# Shaping a minibinder against an N-acetyltransferase domain-containing protein

The target, an N-acetyltransferase domain-containing protein: MADPKLRDDREKGRLEAYEDGEFVGHIAYFTLVFDPAALVPVHTIVEPAHEGKGIGSTLVREFYAMAAREGVPVVPLCPYAAKWAQRHPDEAPVPSAELVKEAERQAKEHPGL

The starting minibinder, 79 residues long: SSPLSPAELRREIAAKARRIAENMVRLTRNRDPEAQRRLLARFMREYRERNRGNPREELAYKMLPPALLEVLAEAAAAQ

Predicted complex (target, then binder):
């Protein structure tokens, strides 16, 4: 089985996963433009036909890897991502309380996410 | 301690604008130039709307375009 291909659509705020050209899931997120910045995942969604294959964990791991490459923290408002982060502290640095508070405040400006 | 002088306040706001510009460039790095331009424009609009009516943040907003040009030029020179 080939690893899923991941595609980041920063403008739509989606990190998408594909297996053999088929869409299998995504993370919906927004960018927190603040001092400091962050990426804020709000939903992790795996297509029902592809559940139980580790796609959700793969999406979250790559989301954190993407953020690390960009030098920005992650504030996981998505419960799935938050649980993953608790289990993988070496890959998921904890954001400051100040940043979490600001991410929660700005999330109210994106109620559709 | 004493309130900031006007010059100290301006320097603090300029430093904040520079940090925000660095963050905007970091968040748009590794995108094609047109996508980067669209994202930066959106970030500028969102920053202004979020901070409308806050005098310090409106001054920081005015400092953002030159700060962005500096950060983008530095990033290009590092490549």
């Amino acid at each position: 089985m080939a690893d899923p291909k991941l595609r980041d659509d920063r403008e739509k705020g989606r990190l998408e996963a594909y297996e053999d050209g088929e869409f299998v899931g995504h993370i919906a997120y927004f960018t927190l433009v603040f001092d400091p910045a962050a990426l804020v995942p709000v939903h992790t969604i795996v297509e029902p036909a592809h559940e139980g294959k580790g796609i959700g964990s793969t999406l979250v791991r790559e989301f954190y890897a993407m953020a690390a490459r960009e030098g920005v923290p992650v504030v996981p408002l998505c419960p799935y991502a938050a649980k993953w982060a608790q289990r993988h502290p070496d890959e998921a640095p904890v954001p400051s309380a100040e940043l979490v508070k600001e991410a929660e405040r700005q999330a109210k400006e994106h109620p559709g996410l | 301690s004493s309130p900031l002088s006007p010059a100290e306040l301006r320097r603090e706001i300029a430093a904040k604008a520079r940090r925000i510009a660095e963050n905007m460039v970091r968040l748009t790095r590794n995108r094609d130039p047109e996508a980067q331009r669209r994202l930066l424009a959106r970030f500028m609009r969102e920053y202004r709307e979020r901070n409308r009516g806050n005098p310090r943040e409106e001054l920081a907003y005015k400092m953002l375009p030159p700060a962005l040009l500096e950060v983008l030029a530095e990033a290009a020179a590092a490549q």

The target site centres on a largely nonpolar stretch from Thr31 to Ala37, interrupted by Asp35, with Val72 nearby. One flank carries the target's Asp8, Arg10, Glu11 and Glu70, and the other its Glu102, Arg105, Gln106 and His110. The binder meets this surface with its first two helices and the loop between them.

All structures and binding effects here come from computer models, and none is measured. Each mutant is built on and compared with the working design, the best binder so far.

## The flanks and the central loop

With glycine in place of Leu39 and tyrosine in place of Arg50, the modelled interface is plausibly less stable. Both positions lie in the binder's second helix. Tyr50 gains hydrogen bonds to the target's His110 and Arg105 backbone, but glycine gives up leucine's packing against target Arg10 and Glu11. That loss, or glycine's tendency to loosen helices, may outweigh the gain.

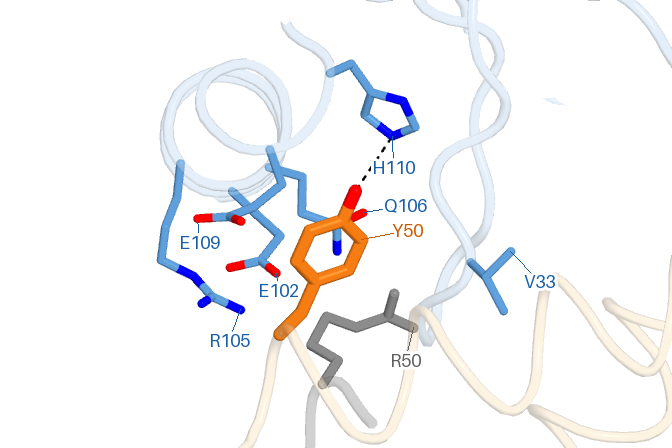
Tyrosine (new, orange) in place of Arg50 (old, gray), with target residues including Arg105, Gln106 and His110 in blue. Each close-up shows one of several predicted models, with close polar atoms joined by dashes; the text goes by what most predictions agree on, which may be fewer bonds.

If you put proline in place of Arg31 and tyrosine in place of Arg38, predicted binding goes down. In the binder's loop, Arg31 forms salt bridges with target Asp8 and Glu70, whereas proline makes no lasting contact. In the second helix, Tyr38 rests against target Glu11 but cannot reproduce arginine's salt bridge. The missing charge pairs are a likely cost.

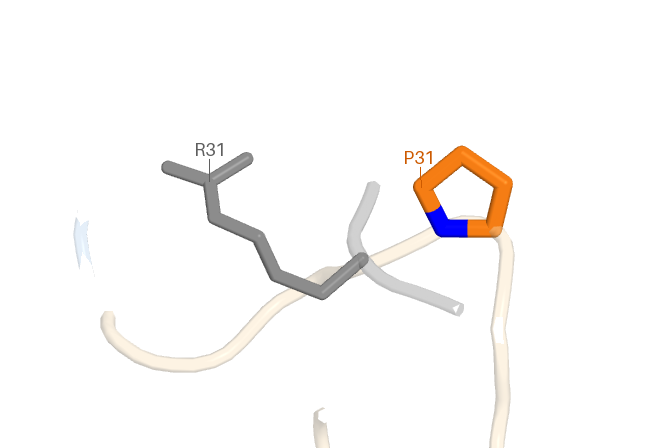
Proline in place of Arg31, with the old binder overlaid on the new pose and no target residue near enough to draw.

Given valine in place of Ile20 and glutamate in place of Asn23, the binder is expected to bind far less strongly. In its first helix, Ile20 only grazes the target, while Asn23 hydrogen-bonds to the target's Phe34 backbone and lies against Ala37. The mutant cannot be placed reliably, so its contacts offer no explanation. Repulsion from target Asp35 is one possibility.

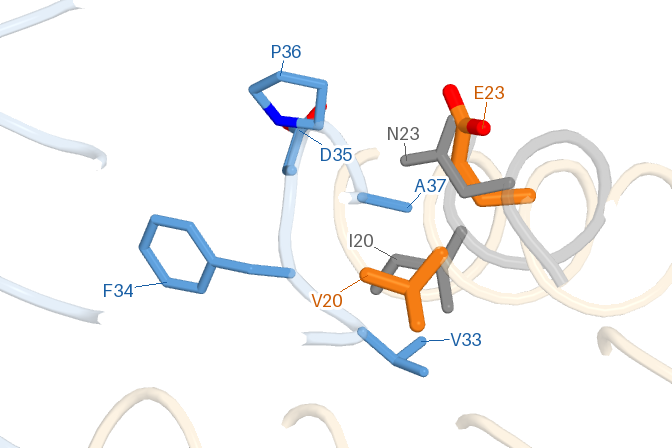
Glutamate in place of Asn23 and valine in place of Ile20, with target Val33 through Ala37.

The binder bearing lysine in place of Arg38 and tyrosine in place of Arg50 is predicted to underperform the working design. Tyr50 again bonds to the target's Arg105 backbone and His110. Lys38 keeps the positive charge yet loses the salt bridge to target Glu11, perhaps because it lacks arginine's reach and broad bonding tip.

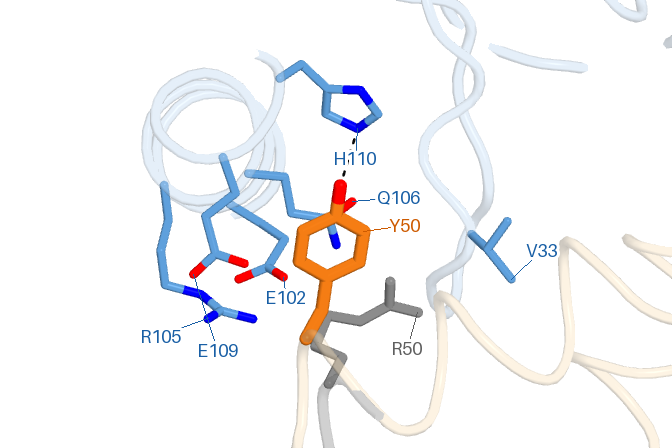
Tyrosine in place of Arg50, beside target Arg105, Gln106, Glu109 and His110.

With aspartate in place of Arg31 and valine in place of Leu39, affinity is estimated to be lower than the working design's. Asp31 loses the bridges to target Asp8 and Glu70, whose charge it now shares. The shorter Val39 still reaches target Glu11 but no longer Arg10. Either mutation could be responsible.

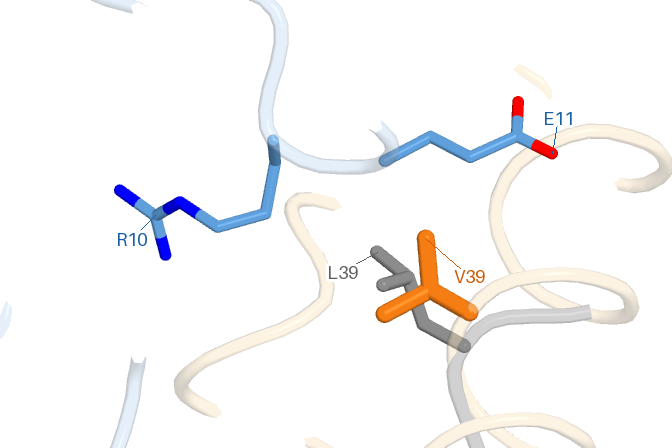
Valine in place of the binder's Leu39, with target Arg10 and Glu11.

A mutant with tyrosine in place of Arg31 and histidine in place of Arg50 roughly preserves predicted binding. Tyr31 replaces the salt bridges with a hydrogen bond to target Asp8 and stays against Arg10. His50 hydrogen-bonds to the target's Gln106, Glu109, His110 and Arg105 backbone. Gains and losses may cancel, and the starting sequence remains the working design.

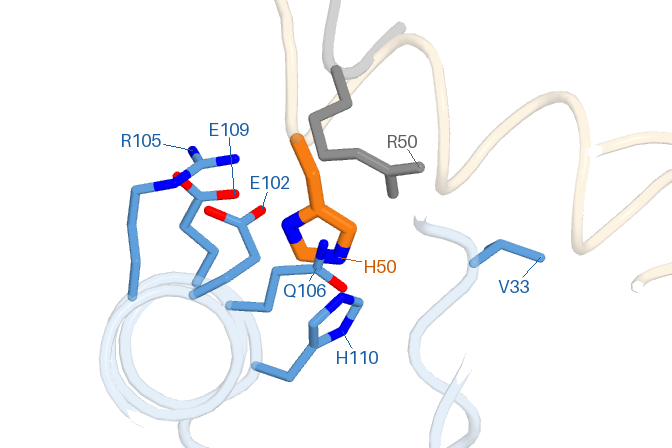
Histidine in place of Arg50, among target Arg105, Gln106, Glu109 and His110.

With valine in place of Leu27 and glutamine in place of Arg31, the computed interface is plausibly more stable. Val27, in the first helix, keeps a backbone hydrogen bond to target Arg10 and shifts its packing from target Val72 to Thr31. Gln31 forgoes the salt bridges but lies against Arg10 without a competing positive charge, which may help. Both mutations enter the working design.

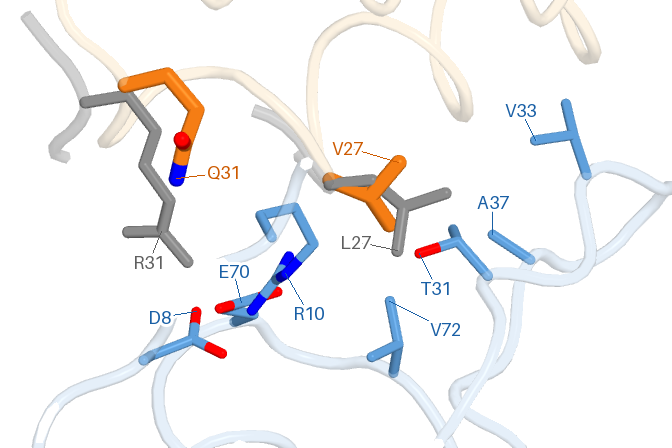
Valine in place of Leu27 and glutamine in place of Arg31, with target Asp8, Arg10, Thr31, Glu70 and Val72.

If you put asparagine in place of Glu46 and serine in place of Arg50, modelled binding goes down. Position 46, in the second helix, only brushes target His110 either way. In the working design, Arg50 now hydrogen-bonds to target Gln106 and pairs with Glu109. Serine bonds to target Arg105 through the backbone, but seems too short to keep those side-chain links.

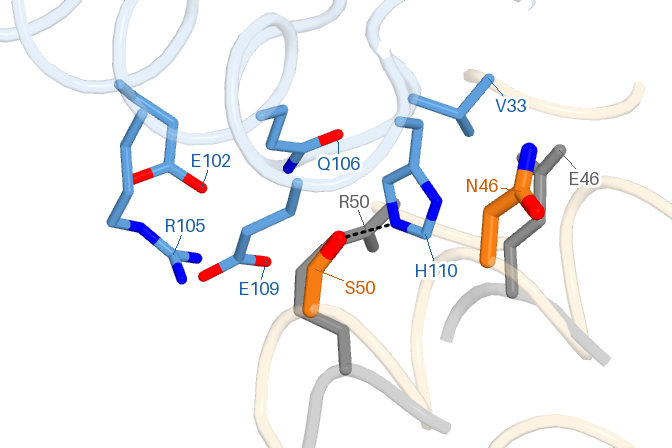
Serine in place of Arg50 and asparagine in place of Glu46, with target Arg105, Gln106, Glu109 and His110.

## Around the target's Phe34 and Glu11

With tyrosine in place of Asn23 and methionine in place of Val27, the binder is expected to hold the target less strongly. Met27 spreads across the target's Thr31, Ala37, Leu39 and Val72, and Tyr23 also reaches Val72. However, the hydrogen bond to the target's Phe34 backbone disappears, and broader packing apparently does not compensate.

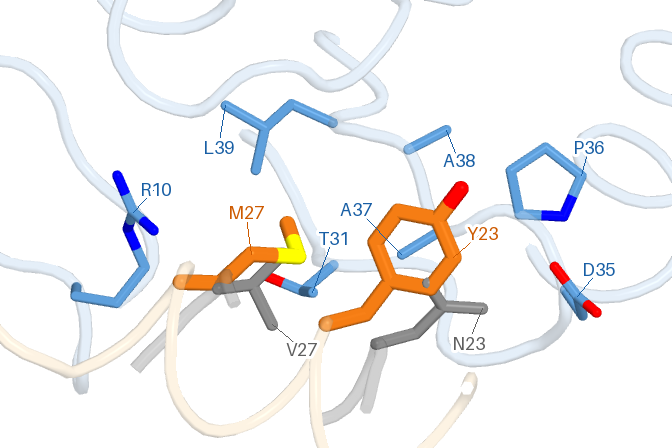
Methionine in place of Val27 and tyrosine in place of Asn23, with target Thr31, Pro36, Ala37 and Leu39.

The binder bearing methionine in place of Asn23 and glutamate in place of Gln31 is predicted to fall far short of the working design. Met23 still touches target Pro36 and Ala37, but its side chain cannot donate a hydrogen bond. Glu31 brings a negative charge close to target Asp8. The two penalties may add together.

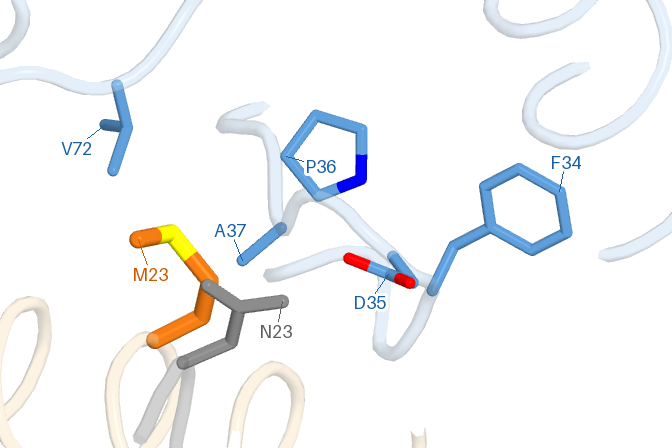
Methionine in place of Asn23, near target Phe34, Pro36 and Ala37.

With tryptophan in place of Phe43 and lysine in place of Arg48, both in the second helix, estimated affinity is close to the working design's. Trp43 retains target Thr31 and Val33 and adds Phe34, while position 48 stays off the interface. The binder's Asn23 moves its hydrogen bond from the backbone of target Phe34 to that of Val33, suggesting rearrangement without net gain. Neither mutation is kept.

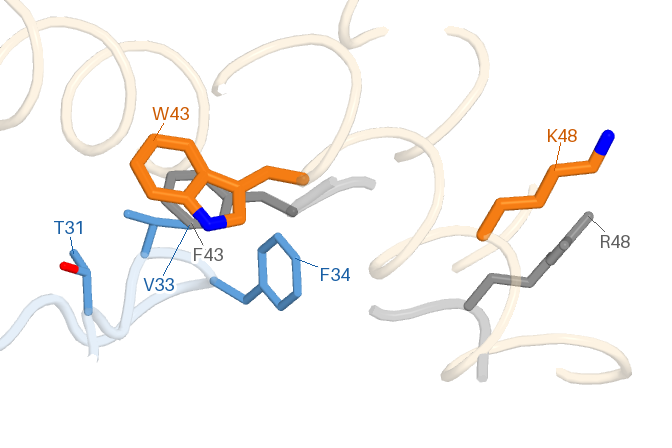
Tryptophan in place of Phe43 and lysine in place of Arg48, with target Thr31, Val33 and Phe34.

A mutant with glutamine in place of Leu39 and lysine in place of Arg42 shows diminished predicted binding. Gln39 touches target Glu11 but lets go of Arg10, and Lys42 loses arginine's hydrogen bond to the Glu11 backbone. Together they appear to loosen the second helix's hold on this target loop.

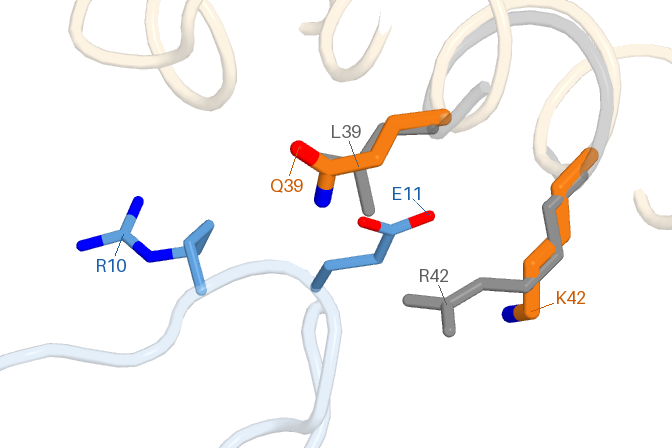
Glutamine in place of the binder's Leu39 and lysine in place of Arg42, beside target Arg10 and Glu11.

## From the central patch to the target's Glu102 helix

With leucine in place of Asn23 and glutamate in place of Arg50, the modelled interface is plausibly much less stable. Leu23 loses the bond to the target's Phe34 backbone. Glu50 gains a salt bridge to target Arg105 but also sits near Glu102 and Glu109, which may repel it. A charge has to suit its whole neighbourhood.

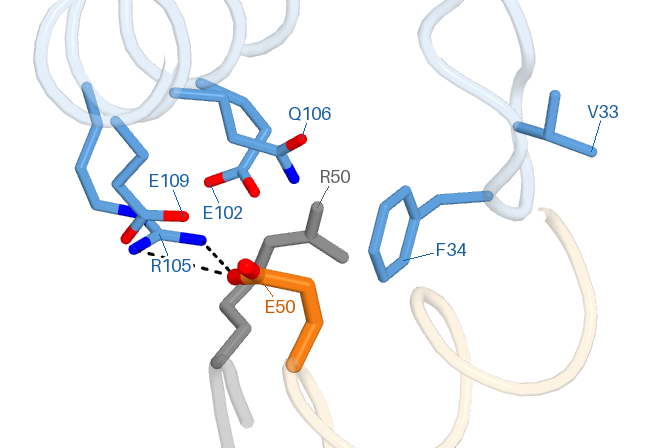
Glutamate in place of Arg50, with target Phe34, Glu102, Arg105 and Glu109.

If you put phenylalanine in place of Tyr47 and proline in place of Arg48, predicted binding goes up. Tyr47 has no stable contact, whereas Phe47, lacking the hydroxyl, settles against the target's nonpolar Val33. Pro48 stays clear of the target but may reshape the second helix. Elsewhere, binder Lys16 pairs with target Asp35 and binder Asn54 bonds to target Glu102, while Arg50 trades its bonds with target Gln106 and Glu109 for a backbone bond to Arg105. Both mutations are carried forward, their separate contributions unknown.

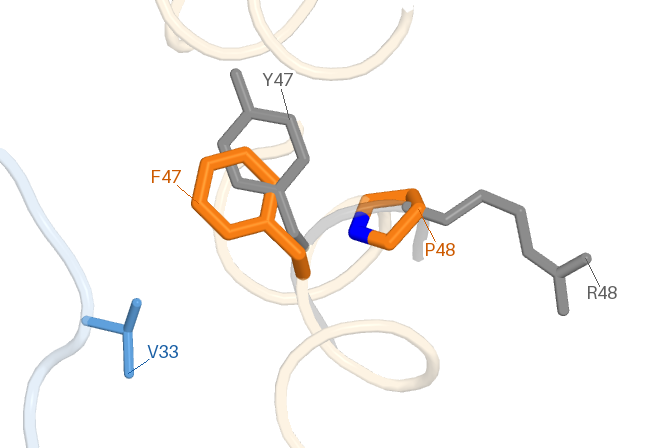
Phenylalanine in place of Tyr47 and proline in place of Arg48, with target Val33.

Given leucine in place of Val27 and glutamate in place of Ala75, the binder is expected to bind more strongly. Val27 by now touches target Thr31 and Val72, and the restored leucine adds Ala37, plausibly filling this hollow better. Position 75, in the third helix, makes no lasting contact before or after, though an indirect effect is possible. Both mutations join the working design.

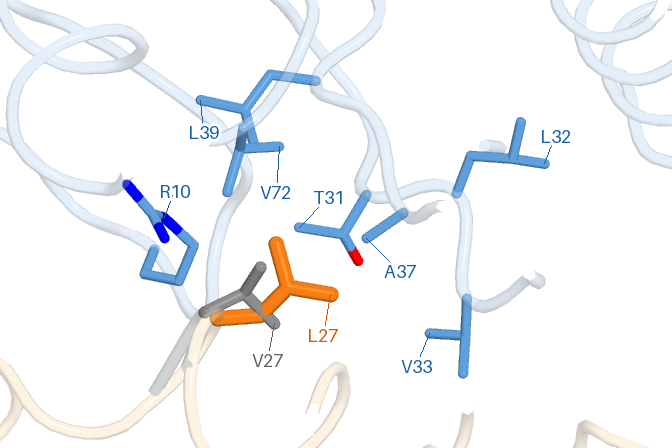
Leucine in place of Val27, among target Arg10, Thr31, Ala37 and Val72.

The binder bearing asparagine in place of Ala35 and lysine in place of Asn54 is predicted to underperform the working design by a wide margin. Position 35, in the second helix, hardly meets target Glu11 in either form. In a binder loop, Lys54 turns a hydrogen bond with target Glu102 into a salt bridge but approaches the positive Arg105. Repulsion and asparagine's poor fit to helices may contribute, though the contacts do not readily explain so large a drop.

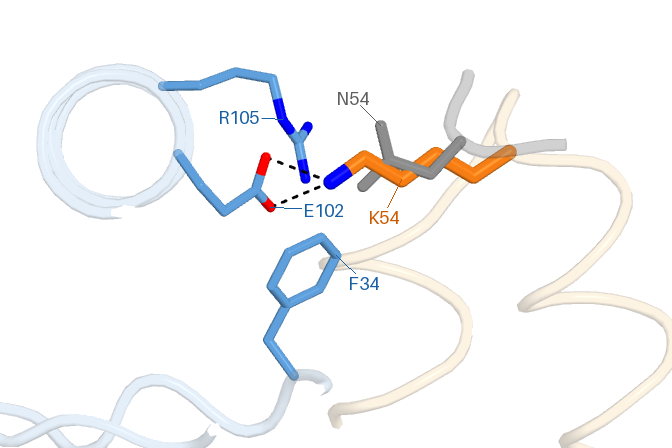
Lysine in place of Asn54, near target Phe34, Glu102 and Arg105.

## In and around the binder's first helix

With aspartate in place of Ser2 and serine in place of Ala14, affinity is estimated to be about that of the working design. Neither position, one in the opening loop and one in the first helix, engages the target before or after. The working design is unchanged.

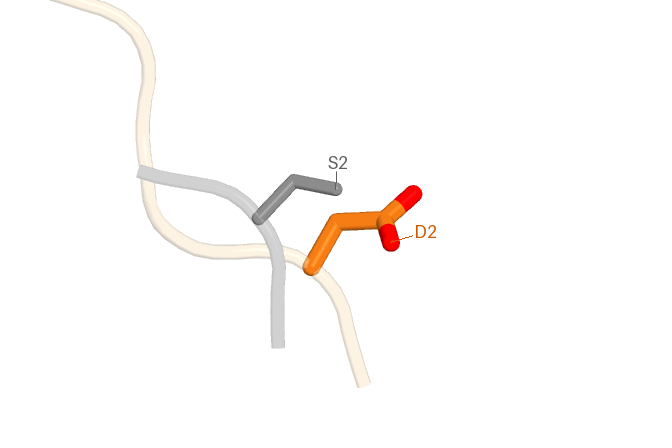
Aspartate in place of Ser2, with no target residue close enough to show.

A mutant with tyrosine in place of Arg26 and tryptophan in place of Arg52 has reduced computed binding. Tyr26 gains a hydrogen bond to the target's Glu70 backbone but leaves Val72, while Trp52, in a loop, gains packing against target Arg105 and Gln106. Losses elsewhere may outweigh these additions, including binder Lys16's bridge to target Asp35 and binder Arg50's backbone bond to target Arg105.

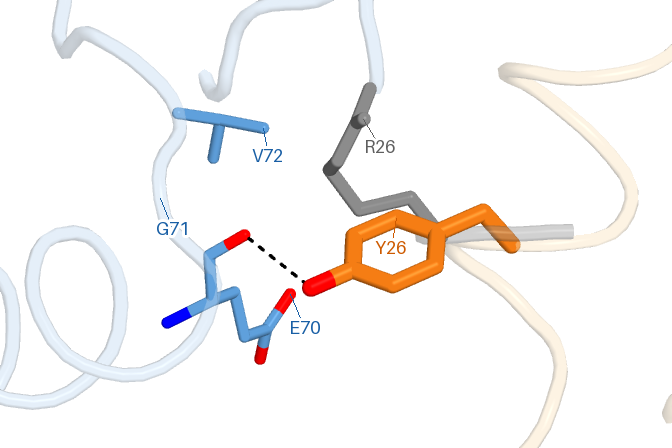
Tyrosine in place of Arg26, beside target Glu70, Gly71 and Val72.

With histidine in place of Lys16 and threonine in place of Leu27, the predicted interface is plausibly far less stable. His16, usually uncharged, loses the salt bridge to target Asp35. The smaller, more polar Thr27 keeps its backbone bond and touches target Thr31, but no longer Ala37 or Val72. The binder also shifts on the target, consistent with a less firmly anchored first helix.

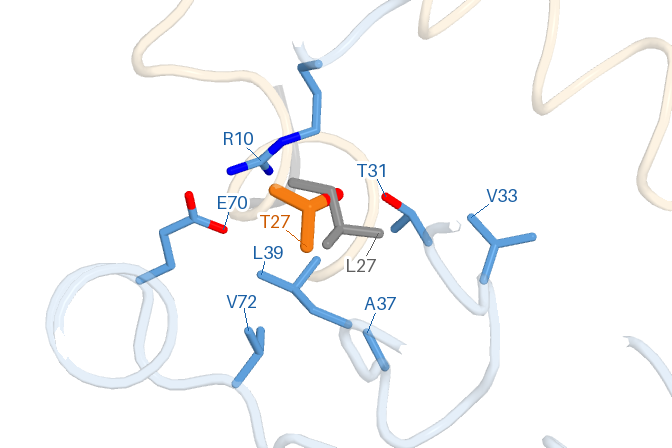
Threonine in place of Leu27, with target Arg10, Thr31, Ala37 and Val72.

## The whole interface

The best design overall: SSPLSPAELRREIAAKARRIAENMVRLTRNQDPEAQRRLLARFMREFPERNRGNPREELAYKMLPPALLEVLAEEAAAQ

It carries glutamine in place of Arg31, phenylalanine in place of Tyr47, proline in place of Arg48 and glutamate in place of Ala75. Its predicted binding is far better than the starting design's, and its interface is modelled with confidence.

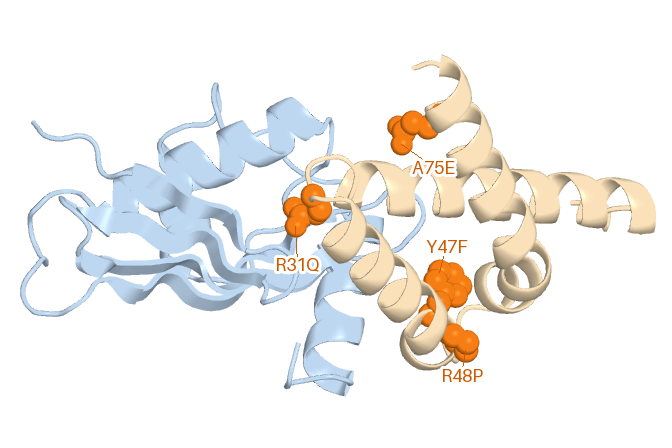
The final complex, with the target pale blue, the binder pale orange and side chains that differ from the start as orange spheres.

Because the mutations come in pairs, preferences at single positions are inferences. At the centre, the predictions favor nonpolar binder side chains: Met24, Phe43 and Phe47 around target Val33, and Leu27 against target Thr31, Ala37 and Val72. They also favor a small amide, Asn23, bonding to the target backbone, with Lys16 and Arg19 supplying positive charge to target Asp35.

On one flank, they favor a neutral Gln31 against target Arg10, Arg26 across target Glu70 and Val72, and the binder's Arg38, Leu39 and Arg42 around target Glu11. On the other, they favor Arg50, or possibly histidine, near target Arg105, and a neutral Asn54 beside target Glu102.

The predictions disfavor binders that replace Asn23, place acids at 31 or 50, use lysine at 38, 42 or 54, put threonine at 27, or make 39 smaller or more polar. Throughout, an added contact is worth judging against the bonds it displaces and the charges around it.